Mutations in an antibody Fv against a PqqD family protein

The target is a PqqD family protein from Eubacteriales: MQIKPGFAMRKIAGSNIVVPVGAASSDFNGMITLNDTGAFLWNCFLQPTTEAQVVEALMNEYEVERQRAAADVAHFAALLRENDLLAE

The starting Fv, numbered sequentially along each chain, is: VH: DVQLVESGGGLVQPGGSRKLSCAASGFTFSNVMMHWVRQAPEMGLEWVAYILDDGSITYYGDTVKGRFTISRDNPKNTLFLQMTSLRSEDTAMYYCARHDDDPDLARGHMDYWGQGTSVTVSS VL: NIMLTQSPSSLAVSAGERVTMSCKSTQSLLLFDSDTNLLAWYQQKPGQSPKLLIYWASTRYSGVPDRFTGSGSGTDFTLTINSVQPEDLAVYYCHQNLRGFTFGGGTKLEIK

Predicted complex (target, then binder):
């Protein structure tokens, strides 16, 4: 699974924002705001990966239990699918 | 003091064009994302467009996409809205607004607004 | 895309009364992996531009009187004015910036 092309993440004045690049349009109205954890997960999904690999990456970066990390990764992946951002 | 001053409104016929300006002062304009927001008479607020701090990315609401162009001249501390193919539904007060850039407080709200400039599209 | 529905559309109260107004979102406004809601309240007095009142659902912006209280989480939010003053005559808008930028339809507050 991997994030579809046509989106960029920028840090503007401490905010993590996902914006479309080029002619792309989506139902999320052209911007998604993420915290630092969400930005980390966004970067994990920029390359082909699996949820299990992203869980390991999240646990290596943050002090978090596996069950919590798995729930967070599943939730983030669901957010990506809901916004049609994820290529399976 | 942060100040945003819109200008360039007025009466225009349907199908016409108009370019709005927003003069900014009291902050580093080139470091902040900017918005246009409009309000039709006796109506609510409608978000129109954003432009990133460097002008590299713009995005538009569905009701104006293809007809309006947001731009900025960072050396002159000025934001613009070029409007074309104007319709009666575009009649509104147009505000420019600053995207909050305070790293110590809130993120992503419009903390400063101009006084607005009025556009009336009438035959 | 996220829609915000405000209620009531208008109300009138006497000075000193307590007022509540509602904002409901079609989707949760919680920032991913956080307790922070990306919901703001704006006040627009007659003939003026909007002014930021509350951000993050419940945090008062600088200089806002403590009679203004924001509450709620997820999809259901409330603005409360504990003792309405004559200068509070305005339209109040909720706004979300989690996904795009969306305003509610507004609640007009009149003072009898």
């Amino acid at each position: 699974m991997q994030i579809k092309p046509g989106f960029a993440m920028r840090k503007i004045a401490g905010s993590n924002i996902v914006v479309p690049v080029g002619a792309a349009s989506s139902d999320f109205n052209g911007m998604i705001t993420l915290n630092d954890t969400g930005a980390f997960l966004w970067n994990c999904f920029l390359q082909p990966t699996t949820e299990a690999q992203v869980v390991e990456a999240l646990m290596n970066e943050y002090e978090v239990e596996r069950q919590r990390a798995a729930a967070d990764v599943a939730h983030f992946a669901a957010l990506l699918r809901e916004n049609d951002l994820l290529a399976e | 003091d942060v100040q945003l001053v819109e200008s360039g409104g007025g009466l225009v016929q349907p199908g016409g064009s108009r370019k709005l300006s927003c003069a900014a002062s009291g902050f580093t304009f080139s470091n902040v994302m900017m918005h246009w927001v409009r309000q039709a008479p006796e109506m609510g607020l409608e978000w129109v467009a954003y432009i990133l701090d460097d002008g590299s990315i713009t995005y538009y609401g569905d009701t104006v996409k293809g007809r309006f162009t947001i731009s900025r001249d960072n050396p002159k501390n000025t934001l613009f809205l070029q409007m074309t193919s104007l319709r009666s539904e575009d009649t509104a007060m147009y505000y420019c607004a600053r995207h909050d850039d305070d790293p110590d407080l809130a993120r992503g709200h419009m903390d400063y607004w101009g006084q607005g400039t009025s556009v009336t599209v009438s035959s | 895309n996220i829609m915000l529905t405000q209620s009531p559309s208008s109300l009138a109260v006497s000075a000193g009364e307590r007022v509540t107004m509602s904002c409901k979102s079609t989707q949760s406004l919680l920032l991913f992996d956080s307790d922070t809601n990306l919901l703001a309240w704006y006040q627009q007095k007659p003939g003026q531009s909007p002014k930021l009142l509350i951000y993050w659902a419940s945090t008062r912006y600088s200089g806002v009187p403590d009679r203004f209280t924001g509450s709620g989480s997820g999809t259901d939010f409330t603005l409360t004015i504990n003792s309405v003053q004559p200068e509070d005559l305005a339209v109040y808008y909720c706004h979300q910036n989690l996904r795009g930028f969306t305003f509610g339809g507004g609640t007009k507050l009149e003072i009898k």

All structures and outcomes here are computational predictions, assessed at the binding interface rather than measured.

Heavy I57->M is predicted to be unfavorable for binding. In the starting design, this CDR-H2 isoleucine rests against target V19 and V21. A branched side chain may suit those valines better than flexible methionine, but the candidate cannot be placed reliably enough to tell. The starting design remains the incumbent.

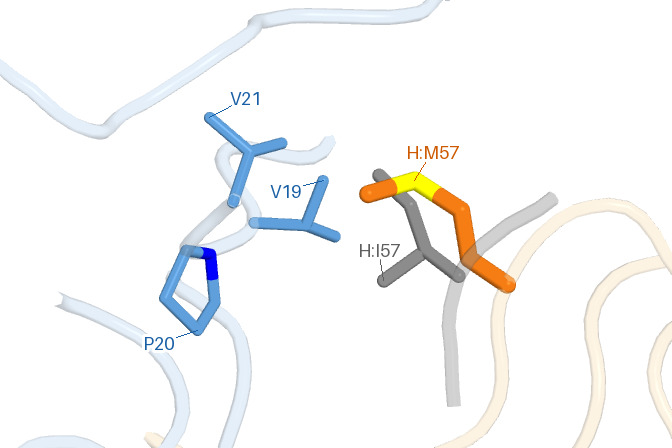
Heavy I57->M near target V19, P20 and V21, with the old side chain gray, the new one orange and target residues blue. Throughout, dashed lines are the polar contacts of just the one model drawn; a bond that most other predictions lack is treated as absent in the text.

The heavy R107->I + light Q27->F form is modelled to grip the target far more tightly. In CDR-H3, an arginine without a stable partner gives way to an isoleucine lying against target T33 and N35. In CDR-L1, glutamine only grazes target E82, whereas phenylalanine covers the helical residues H75, A78, L79 and E82, and neighboring light S28 gains a backbone hydrogen bond to target H75. Both mutations plausibly bury more nonpolar surface, and they enter the incumbent together.

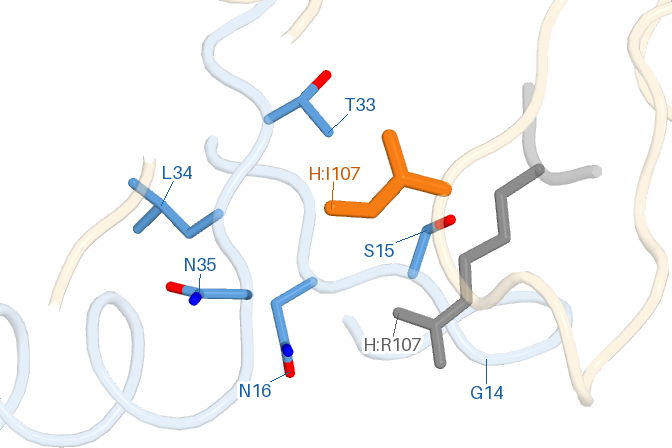
Heavy R107->I beside target S15, T33 and N35.

Given heavy L52->S + light L30->V, the binder is expected to bind far worse than the incumbent. The CDR-H2 serine still meets target I12, though with less hydrocarbon to offer, and the CDR-L1 valine loses leucine's glancing contact with target R68 and H75. Light F27 also leaves target H75 and A78, suggesting a wider disturbance of CDR-L1.

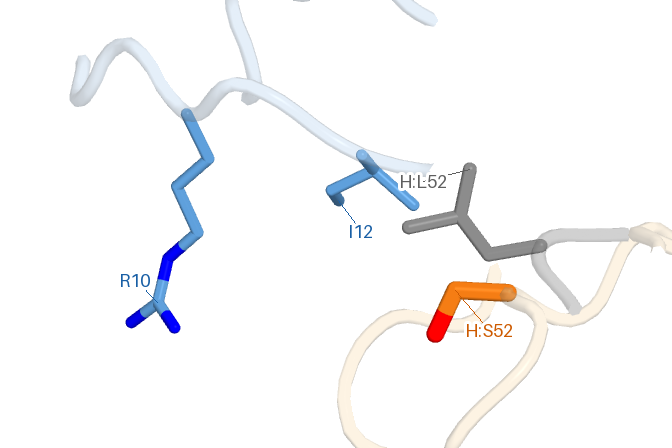
Heavy L52->S beside target R10 and I12.

The light F32->V + light G100->V candidate is predicted to bind much less tightly than the incumbent. Light F32, in CDR-L1, sits among target T37, G38, L41, D72, H75 and F76. Valine keeps the backbone hydrogen bond to target N35 but no longer reaches G38, L41 or D72, probably underfilling this pocket. In CDR-L3, light V100 retains its backbone pairing with target M31 and adds contact with G30.

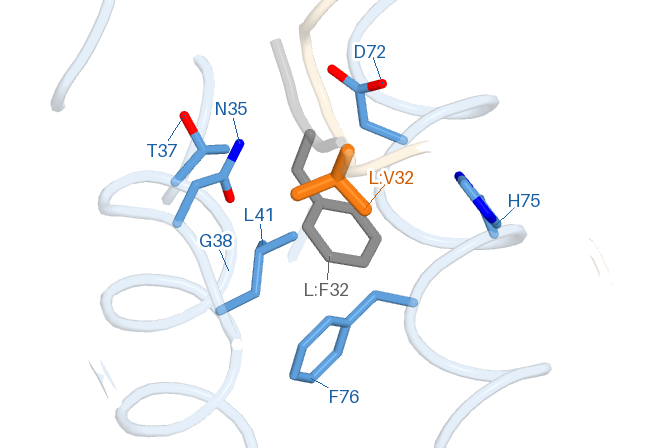
Light F32->V among target N35, G38, L41, D72, H75 and F76.

With light F27->Y + light F32->S, computed binding drops sharply. The mutations add a hydroxyl to the ring lying on target A78 and L79 and remove the ring next to target L41 and F76. Either could make a hydrophobic contact less favorable, although the candidate has no dependable pose in which to examine this.

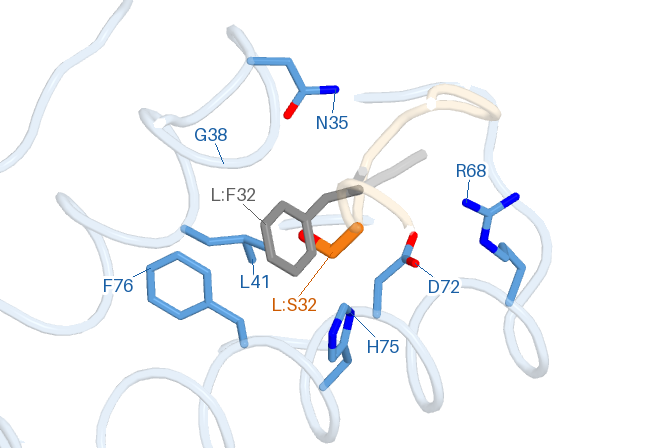
Light F32->S laid onto the incumbent's pose, near target L41, H75 and F76.

The affinity of heavy I107->L is estimated to be higher than the incumbent's. Isoleucine contacts target T33 and N35, while leucine turns to the loop residue S15. Heavy A106 now meets target G14, and light L30 and F32 gain backbone hydrogen bonds to target H75 and T37, respectively. As the side chains are isomers, the benefit probably comes from shape. Leucine is carried forward.

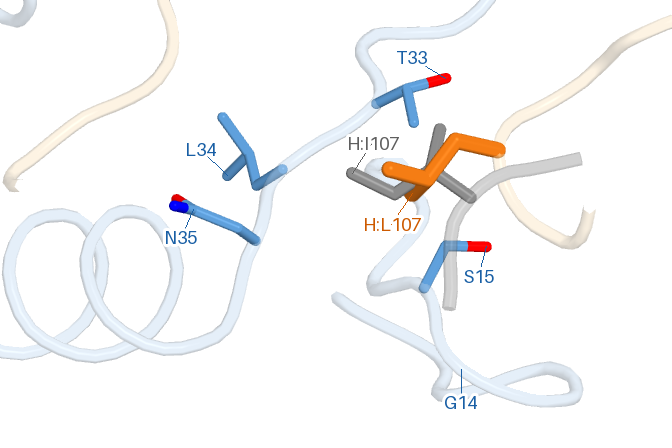
Heavy I107->L beside target G14, S15, T33 and N35.

Heavy Y59->F + light F32->S is predicted to be strongly unfavorable. Heavy Y59, in CDR-H2, lies across target P20 and the stretch from F28 to M31, and phenylalanine removes only its hydroxyl. Serine again strips the ring from the pocket at target L41 and F76. That seems the larger disruption, but no trustworthy pose emerges and neither mutation is tested alone.

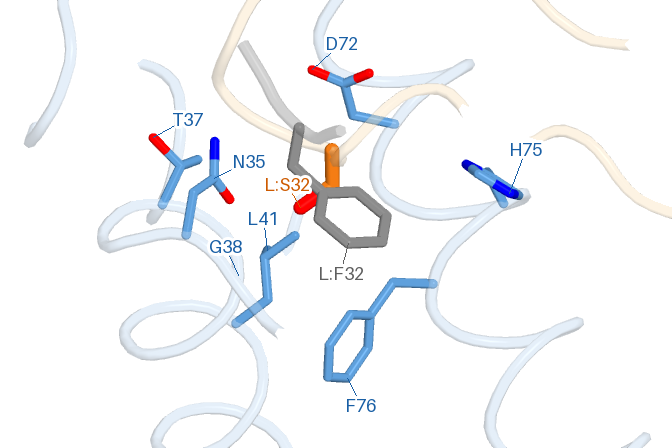
Light F32->S laid onto the incumbent's pose, near target T37, L41 and F76.

The light D35->N + light F101->N form is expected to grip the target far less tightly. Light D35, in CDR-L1, only brushes target R68, and its replacement finds no lasting partner. In CDR-L3, light F101 presses against target M31, which asparagine scarcely reaches. Methionine pairs well with aromatic rings, so losing this one is a plausible cost.

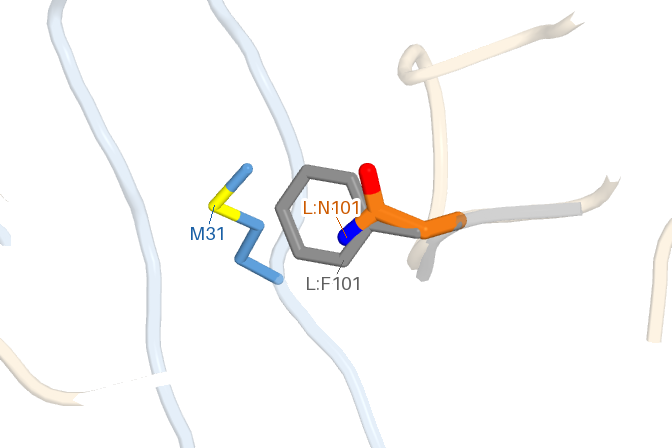
Light F101->N beside target M31, with the old binder laid onto the new pose.

If the binder carries light F27->Q + light T36->V, it is predicted to bind much worse. Light position 36 makes no sustained target contact with either side chain. Glutamine gives up the ring's hold on target H75, A78, L79 and E82, and light S28 and L30 lose their backbone hydrogen bonds to target H75. A new salt bridge from light D33 to target R68 apparently cannot compensate.

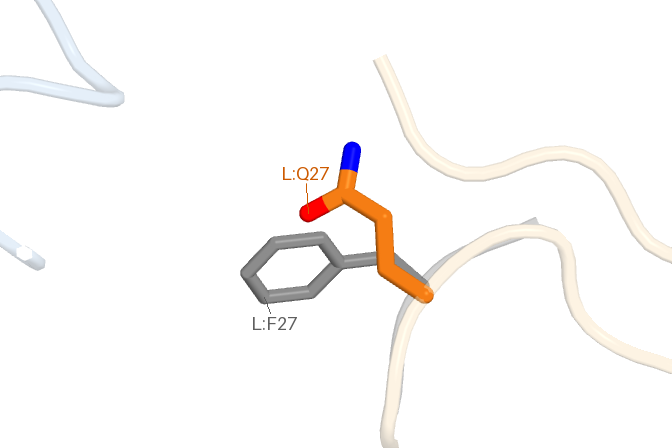
Light F27->Q, with the old binder laid onto the new pose and no target residue close enough to draw.

The light F27->Q + light D33->G candidate is modelled to bind far less tightly than the incumbent. Glutamine again leaves the target helix uncovered. Further along CDR-L1, light D33 contacts target T37 and V64 and makes a backbone hydrogen bond to D72, whereas glycine merely skims target N35 and may also loosen the loop.

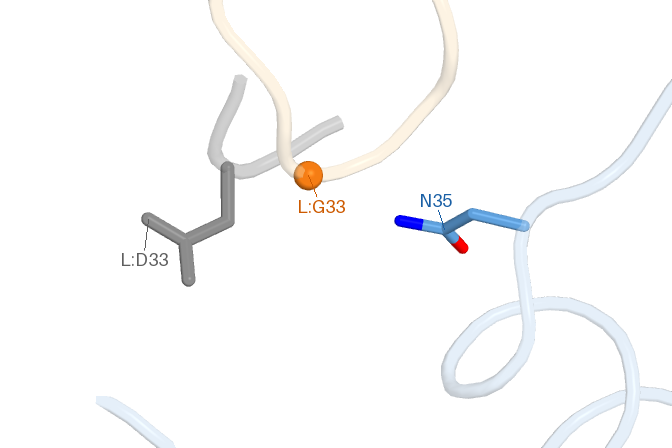
Light D33->G near target N35, with the old binder laid onto the new pose.

Given heavy L52->Y + light F32->N, predicted binding falls steeply. Tyrosine may crowd target I12, where leucine fits, and asparagine brings a small polar amide to the pocket lined by target L41 and F76. Both explanations are tentative, because the candidate's placement on the target is uncertain.

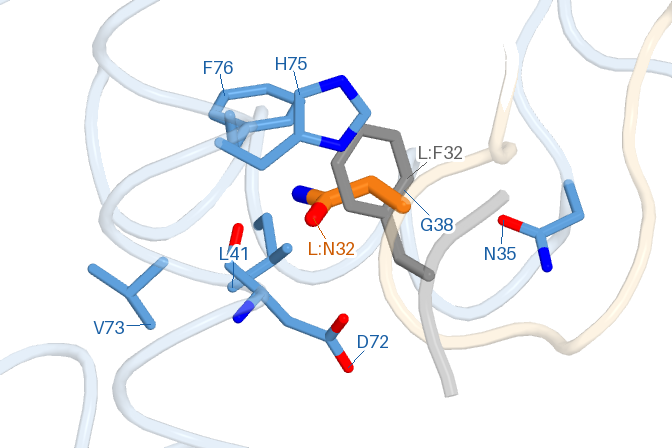
Light F32->N laid onto the incumbent's pose, near target L41, D72, H75 and F76.

The affinity of light F27->W + light N97->K is estimated to be far below the incumbent's. The CDR-L3 lysine preserves the backbone hydrogen bond to target T33, though it adds a charge. Tryptophan keeps contact with target E82 but loses H75, A78 and L79, suggesting that the larger ring fits this helix poorly.

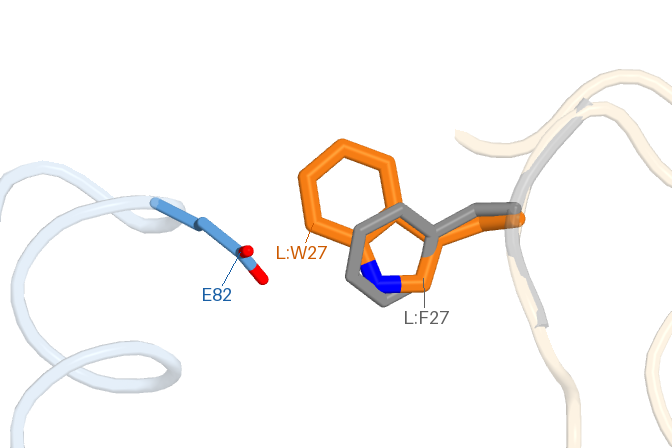
Light F27->W beside target E82, with the old binder laid onto the new pose.

Light S28->A + light L38->F is computed to be highly unfavorable for binding. Alanine keeps the backbone hydrogen bond to target H75 but no longer nestles against it. Phenylalanine extends leucine's contact with target T33 to L34 and N35, while light L31 and F32 lose their interactions with target N35. The added bulk may displace these CDR-L1 neighbors.

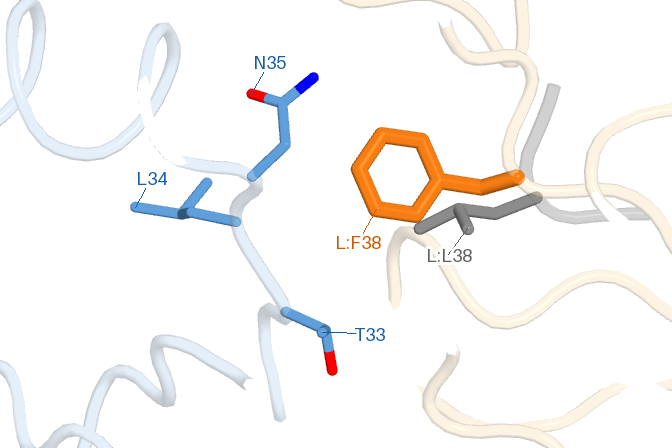
Light L38->F beside target T33, L34 and N35.

The light L98->I form is predicted to grip the target much less tightly. This CDR-L3 position keeps its backbone pairing with target T33, but isoleucine loses leucine's contact with target L79. Light F27 also slips off target A78. Branching closer to the backbone seems to cost the reach needed to meet the helix.

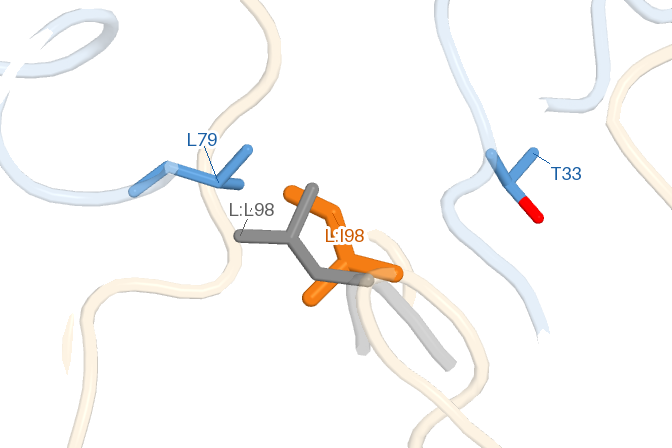
Light L98->I beside target T33 and L79.

Given light L98->F + light R99->S, the binder is predicted to bind better. Phenylalanine retains the interactions with target T33 and L79 and extends to H75, consistent with a need for reach. Serine gives up arginine's packing against target F28, I32 and N83, but still hydrogen bonds to N83 and adds a bond to N29. The contributions cannot be separated, and both CDR-L3 mutations join the incumbent.

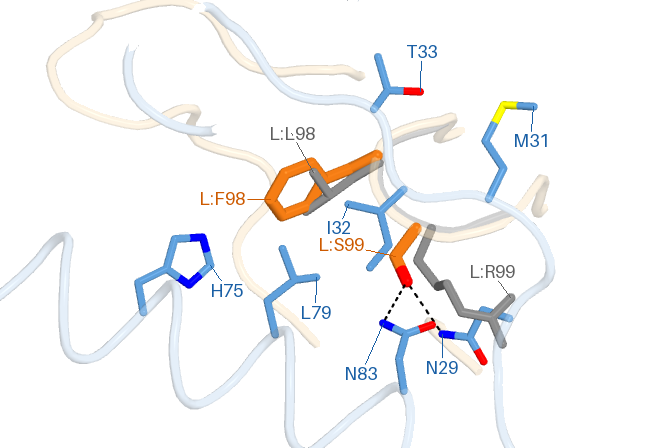
Light L98->F + light R99->S among target N29, T33, H75, L79 and N83.

The light F27->Q + light S99->R candidate is expected to bind far less tightly than the new incumbent. Arginine recovers contact with target F28 and keeps the hydrogen bond to N83, but loses the one to N29. Glutamine abandons target H75, A78 and L79 for a faint touch on E82. Every candidate that restores this glutamine fares much worse, which implicates the missing ring without isolating it.

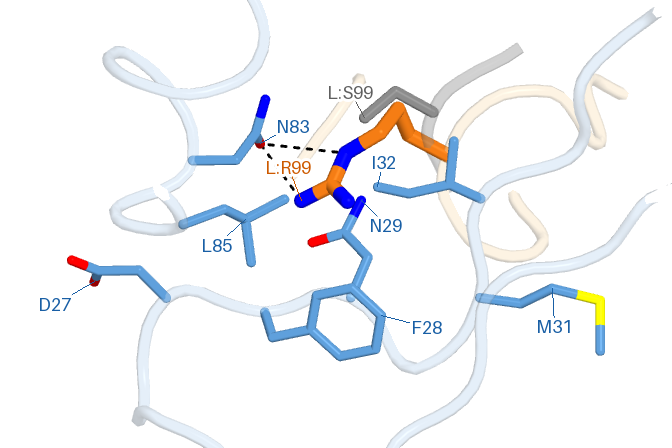
Light S99->R near target F28, N29 and N83.

With heavy G108->I + light L30->A, predicted binding stays about level. The CDR-H3 glycine hardly meets target S15, and isoleucine makes no persistent contact. Alanine preserves leucine's backbone hydrogen bond to target H75. Neither side chain appears central to the interface, although opposing effects could cancel. The incumbent is retained.

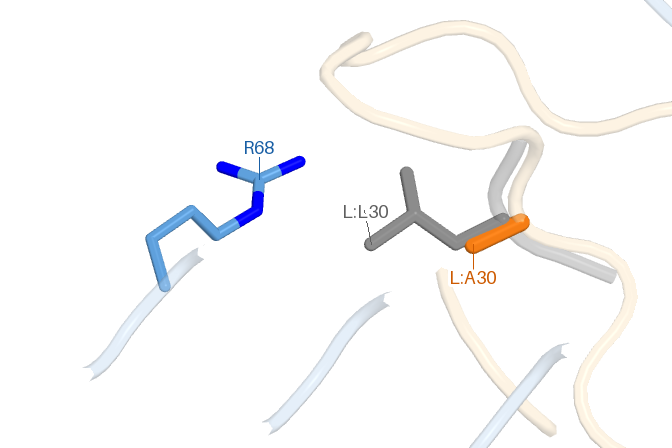
Light L30->A near target R68.

The best design overall carries heavy R107->L + light Q27->F + light L98->F + light R99->S and has a confidently modelled interface. It is predicted to bind far better than the starting Fv, and its sequence is: VH: DVQLVESGGGLVQPGGSRKLSCAASGFTFSNVMMHWVRQAPEMGLEWVAYILDDGSITYYGDTVKGRFTISRDNPKNTLFLQMTSLRSEDTAMYYCARHDDDPDLALGHMDYWGQGTSVTVSS VL: NIMLTQSPSSLAVSAGERVTMSCKSTFSLLLFDSDTNLLAWYQQKPGQSPKLLIYWASTRYSGVPDRFTGSGSGTDFTLTINSVQPEDLAVYYCHQNFSGFTFGGGTKLEIK

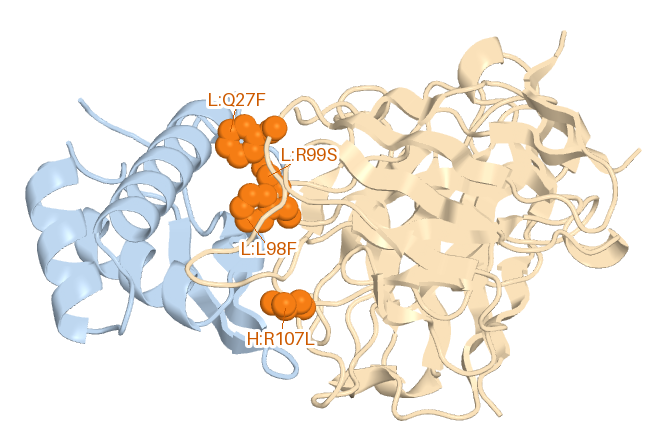
The whole final complex, with the target pale blue, the binder pale orange and side chains that differ from the start as orange spheres.

The predictions favor a binder that sets well-fitted hydrophobic side chains against the target's helices. Light F32 fills the pocket by target G38, L41 and F76, while light F27 and F98 meet target H75 and L79, with the small polar light S99 alongside. Leucine is preferred to isoleucine at heavy 107, near target S15, T33 and N35. Backbone hydrogen bonds tie CDR-L3 to target M31 and T33, and light F101 and heavy Y50 supply rings around that methionine. In CDR-H2, heavy L52 and I57 offer aliphatic surface to target I12 and V19, heavy Y59 covers target P20 and F28, and acidic heavy D54 pairs with target R10.

The same predictions, drawn mostly from paired mutations, argue against small or polar residues at light 32 and 101, glutamine or tryptophan at light 27, and extra bulk at light 38. Tested alone, light L98->I and heavy I57->M each weaken predicted binding, so a hydrophobic replacement appears to need the appropriate shape as well.